Interviewer: We start with an 88-residue minibinder against a flowering-plant RAB6-interacting golgin.

The target sequence is: MNIFKKKTSPKEALRTSKREMAVATRGIEREIASLQMEEKKLVAEIKKTAKTGNEASCLICNFFFLSA

The starting binder is: SEEAAILMAERLYEIAKRNYSNDEILDFIILAFQLVLIQAIKSRNEDLFDKVVSYMEEIAENGSEKIAERISRVLKRKKRAFKKVMSN

This is the structural model for those sequences.
Amino acid sequence: MNIFKKKTSPKEALRTSKREMAVATRGIEREIASLQMEEKKLVAEIKKTAKTGNEASCLICNFFFLSA
Amino acid sequence: SEEAAILMAERLYEIAKRNYSNDEILDFIILAFQLVLIQAIKSRNEDLFDKVVSYMEEIAENGSEKIAERISRVLKRKKRAFKKVMSN
Repeated sequence: MNIFKKKTSPKEALRTSKREMAVATRGIEREIASLQMEEKKLVAEIKKTAKTGNEASCLICNFFFLSA
Repeated sequence: SEEAAILMAERLYEIAKRNYSNDEILDFIILAFQLVLIQAIKSRNEDLFDKVVSYMEEIAENGSEKIAERISRVLKRKKRAFKKVMSN
């Protein structure tokens, strides 16, 4: 017999849903930020490596640097 | 532009096919592919993502063990990131 069992109110259910959405949103935002940091690192490495005369370097540099 | 990224990826893959024994060139191409994968993830472009993955898998099958291990690590991380971003 559950005479003291409490039901989740609509207000409590809404708070839980908002928290869950906020957690998911922050997770995606952190992933995008991490990818943007990695992107900057990769661009720097390509610039450093391209100066060695790699046969692919003109193609890569033309794509990533001339479109700016 | 998506079309330009696809064209560049195709051109880099053709260079890789001529250079499976040259880890220096393949390492450089892997750097560029990582950038294209990031672009595909940020834009949620599954077609671009899958095309680059296919190219990298072919390179891993034909390149040195070191190249294959590097590609495996890159793809594992990028697939995880793509899944997270697509989970909206």

How does it sit?

Designer: Binder helix 2 lays F28, L31, L35 and I38 along the target's helices. Helix 1 meets target L59, I60, F63 and F64, while helix 4 reaches target E31 and E38. All structures and binding effects here are computed, not measured. Each design modifies the best so far, called the reference.

Interviewer: Should L12A be avoided?

Designer: Yes, predicted binding drops. In helix 1, leucine rests against target L59 and I60, whereas alanine only grazes I60, probably leaving that hydrophobic patch poorly covered. Binder N19 also loses its hydrogen bond to target E55.

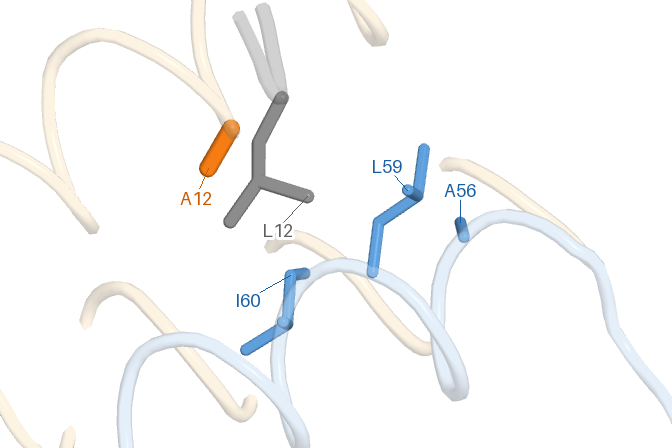
L12A beside target A56, L59 and I60, with the old side chain gray, the new one orange and target residues blue. Only one of the repeated predictions is pictured each time, with dashes for its possible hydrogen bonds; a bond that most other predictions lack is treated as absent in the text.

Interviewer: Up, down, or flat: binding after E24S/V85K?

Designer: Sharply down, in the prediction. Binder E24 in helix 2 skims target T52 and N54, and V85 in helix 4 skims target I28, E31 and I32. The variant cannot be placed reliably, and those light contacts don't explain why.

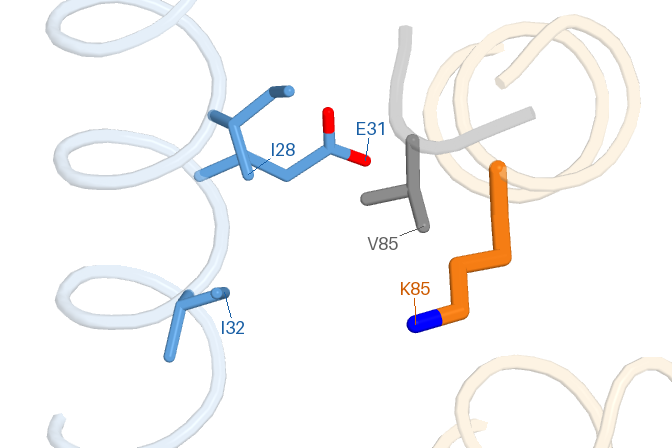
V85K with target I28, E31 and I32.

Interviewer: Does M8A/Q39N reduce affinity?

Designer: Yes, it reduces predicted affinity. Binder M8 covers target L59, F63 and F64, while Q39 in helix 2 just brushes that F63. The new pose is uncertain. Losing methionine's hydrophobic bulk is a plausible cause, but neither substitution is isolated.

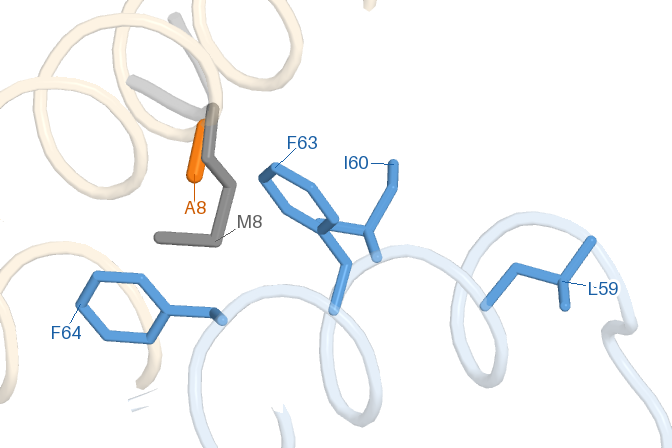
M8A with target L59, I60, F63 and F64.

Interviewer: True or false: A81S and the reference bind about equally?

Designer: True, as modelled. Serine keeps this helix 4 contact with target E31 and adds a hydrogen bond, while binder K78 loses contact with target L35. The reference keeps alanine.

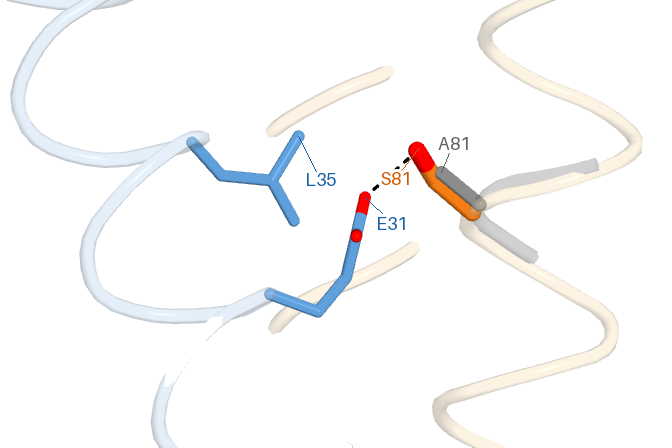
A81S with target E31 and L35.

Interviewer: Is R11L/I25H one to avoid?

Designer: Yes, computed binding falls. Binder R11 in helix 1 lightly touches target L59, and I25 in helix 2 leans on target E55. Without a dependable pose for this design, the contacts can't say which substitution hurts.

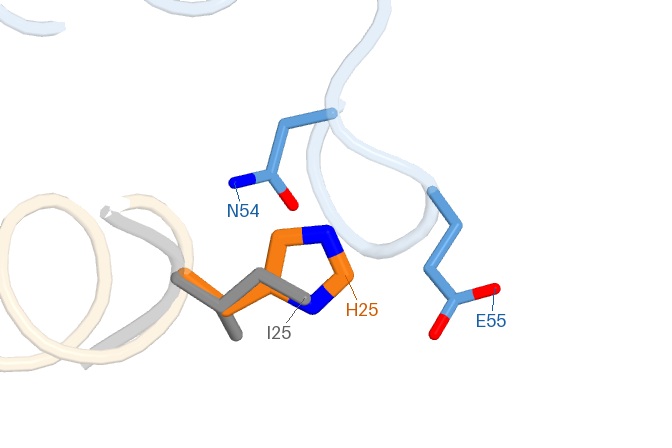
I25H with target N54 and E55.

Interviewer: Which way does binding go with I15W/Q34I?

Designer: Down, by prediction. In helix 1, tryptophan keeps target A56 but trades E55 for I60, and binder N19 loses its bond to that E55. Position 34 in helix 2 meets target L42 either way. The added bulk or the lost polarity could be responsible.

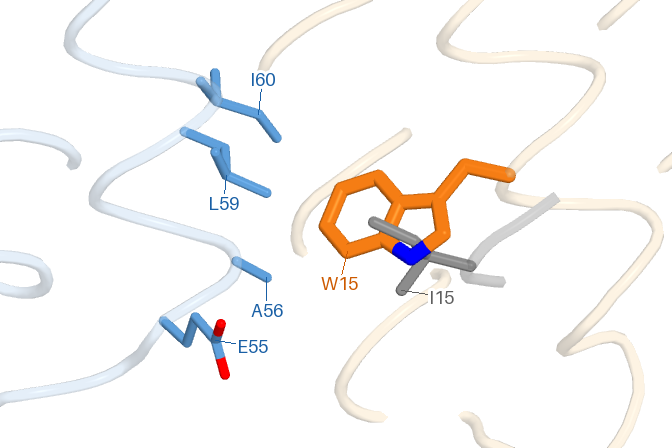
I15W with target E55, A56, L59 and I60.

Interviewer: Does A32K weaken binding?

Designer: Yes, the predicted loss is large. This helix 2 alanine sits against target I60, and with lysine no trustworthy pose emerges. A long, charged side chain probably cannot fit that close hydrophobic contact.

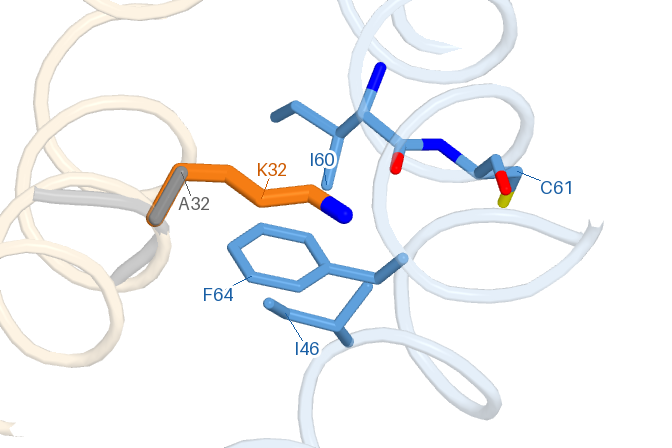
A32K laid onto the earlier design's pose, with target I46, I60, C61 and F64.

Interviewer: Claim: A5K binds about as well as the reference. True?

Designer: True, the predictions are similar. Alanine in helix 1 hardly reaches target F63. Lysine lies against it, and binder K42 picks up target Q36, but the extra contact brings no clear benefit.

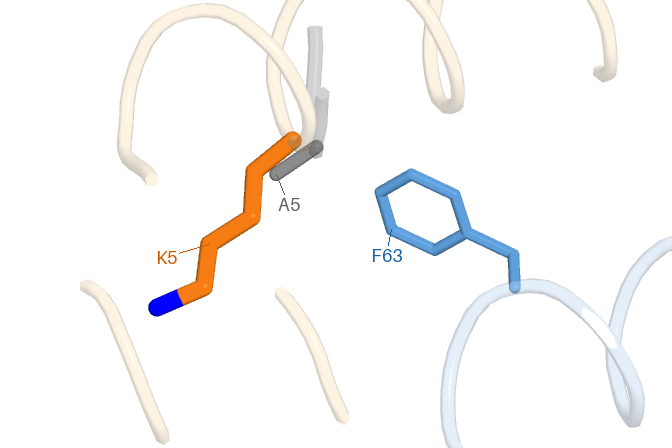
A5K with target F63.

Interviewer: Should we steer clear of V36L?

Designer: No, it boosts predicted binding and becomes the reference. Valine in helix 2 only grazes target F64, while leucine engages both F63 and F64. Binder M8 also gains target I60. The longer hydrophobic side chain seems to close a gap beside the aromatic rings.

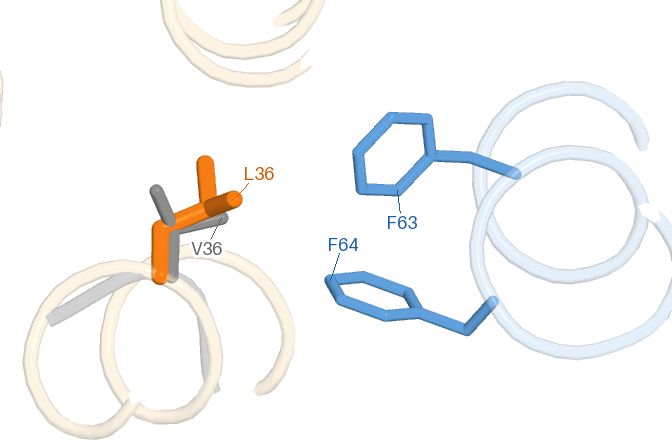
V36L with target F63 and F64.

Interviewer: Up, down, or flat after R11M?

Designer: Down, as computed. In the current reference, arginine lies along target L59, whereas methionine makes no consistent target contact. Being hydrophobic is apparently not enough here.

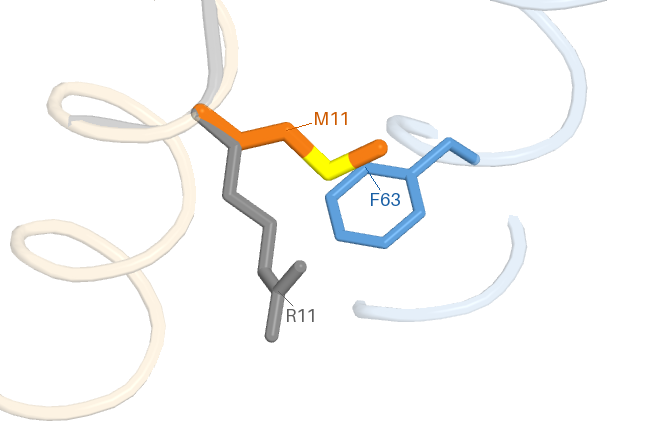
R11M with target F63, the old binder laid onto the new pose.

Interviewer: Does A5L lower affinity?

Designer: Yes, expected affinity is lower. Leucine contacts target F63 more fully than alanine does, but binder L36 loses its hold on that ring. The two leucines may compete for one surface.

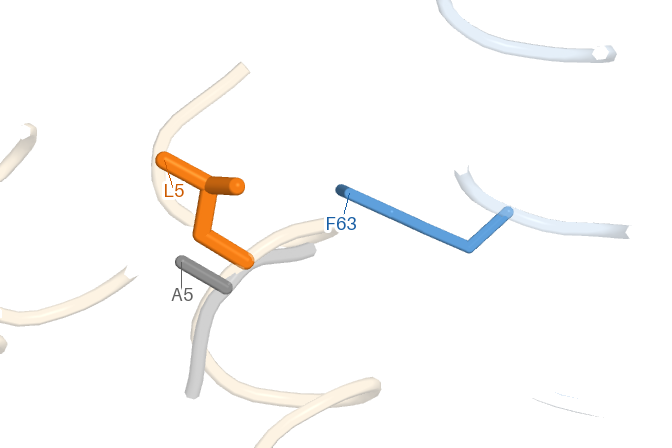
A5L with target F63.

Interviewer: True or false: N19H/K42F roughly matches the reference?

Designer: True for predicted binding, so the reference stands. Histidine in the binder loop preserves the hydrogen bond to target E55. In helix 2, phenylalanine keeps target Q36 and exchanges a salt bridge with E39 for contact with target I32 and L35, possibly an even trade.

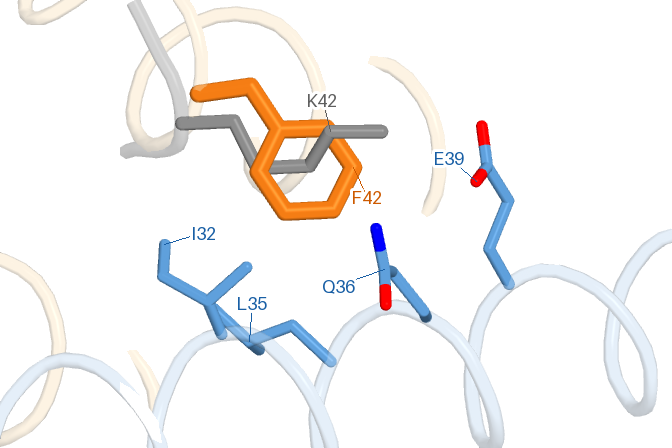
K42F with target I32, L35, Q36 and E39.

Interviewer: Should M8F be avoided?

Designer: No, modelled binding improves, and F8 is carried forward. Methionine in this reference touches target L59, I60 and F63. Phenylalanine keeps those and adds F64. Its broad, rigid ring probably suits this partly aromatic patch.

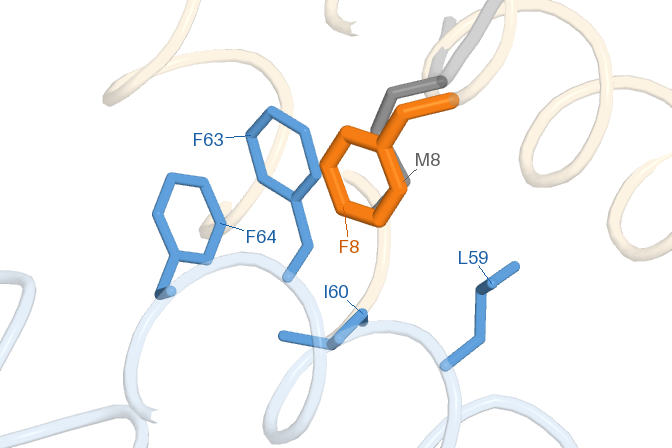
M8F with target L59, I60, F63 and F64.

Interviewer: Does binding rise, fall or hold with I25E/Q34R?

Designer: It is predicted to rise, making this the reference. At binder position 25, simple contact with target N54 becomes a hydrogen bond. Arginine retains target L42 and adds a salt bridge to E38, although binder N19 loses its bond to target E55. Both new side chains find polar partners, so neither gets sole credit.

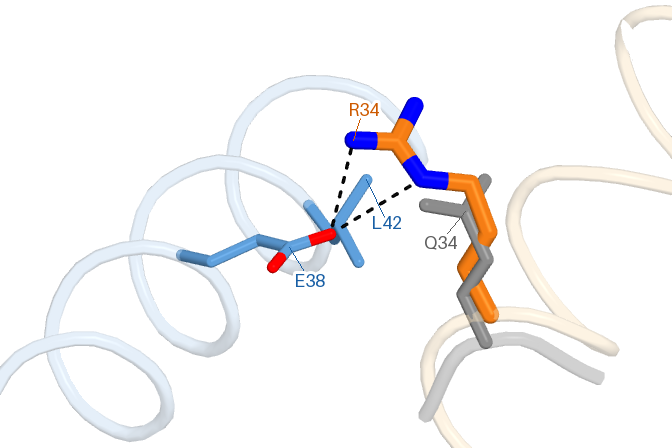
Q34R with target E38 and L42.

Interviewer: Does L12F/I41V cost affinity?

Designer: Yes, a great deal in the prediction. Position 12 still meets target L59 and I60, and position 41 in helix 2 still meets target L35. But binder F8 shifts from target I60 and F64 to N62 and L66. The new ring may crowd F8, though the shorter valine could also contribute.

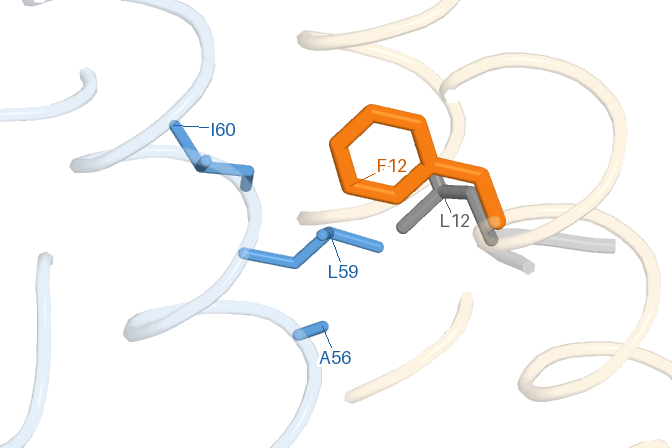
L12F with target A56, L59 and I60.

Interviewer: Claim: R11V and the reference bind about equally. True or false?

Designer: False, it is predicted to bind far worse. Valine still touches target L59, but binder L12 loses that contact, and binder E25 moves its hydrogen bond from target N54 to the backbone of A56. A short, branched residue may disturb how helix 1 sits.

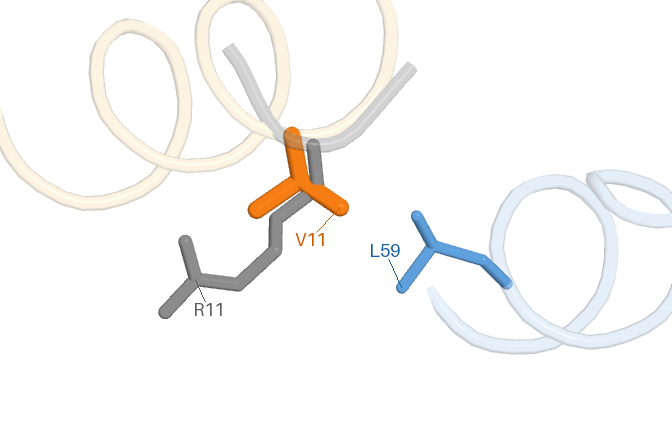
R11V with target L59.

Interviewer: Is F28L best avoided?

Designer: Not necessarily, since it is computed to be neutral. Phenylalanine in helix 2 spans target I46, T49, A50, A56, S57 and I60, while leucine reaches A50, N54 and I60. The contacts don't explain why the smaller footprint suffices. The reference retains F28.

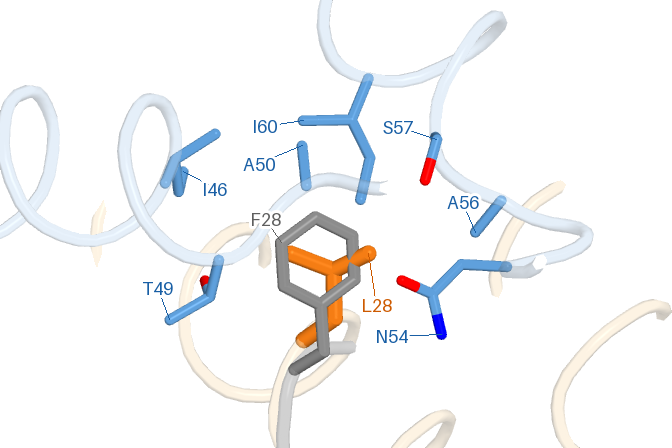
F28L with target I46, T49, A50, N54, A56, S57 and I60.

Interviewer: Up, down, or flat with I29W?

Designer: Predicted binding goes down. Either side chain meets target A56 from helix 2, but with tryptophan, binder F28 loses its own contact there. The large ring may displace its neighbor.

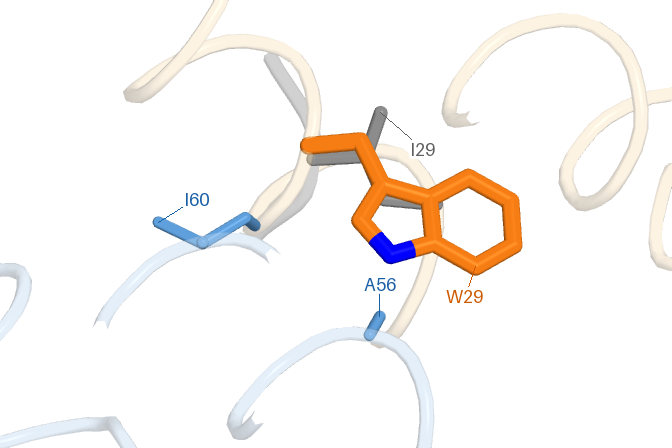
I29W with target A56 and I60.

Interviewer: Which design comes out best?

Designer: The one carrying M8F/I25E/Q34R/V36L. It is predicted to bind far better than the start, with a confidently modelled interface.

Its sequence is: SEEAAILFAERLYEIAKRNYSNDEELDFIILAFRLLLIQAIKSRNEDLFDKVVSYMEEIAENGSEKIAERISRVLKRKKRAFKKVMSN

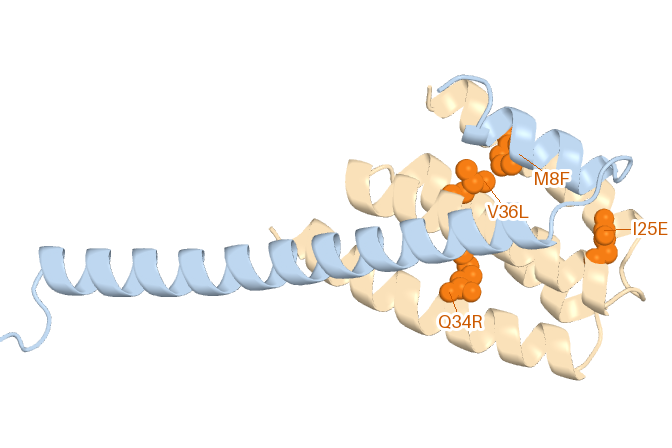
The final complex, with the target pale blue, the binder pale orange and side chains that differ from the start as orange spheres.

Interviewer: What does this target want from a binder?

Designer: The predictions favor well-fitted hydrophobic cover over target L59, I60, F63 and F64. On the binder, that means an aromatic ring at 8, leucines at 12 and 36, and a small residue at 32. Binder L31, L35 and I38 extend that face, and position 28 accepts phenylalanine or leucine.

Around it, they favor polar partners: binder E25 and R34, supported only as a pair, for target N54 and E38. Binder R18, K42 and K78 form salt bridges to target glutamates, though the one from K42 appears replaceable. Arginine at 11 fares better than methionine or valine.

They argue against alanine at binder position 12, lysine at 32, leucine at 5 and tryptophan at 29. Added bulk seems to help when it reaches more of the target without dislodging a neighbor.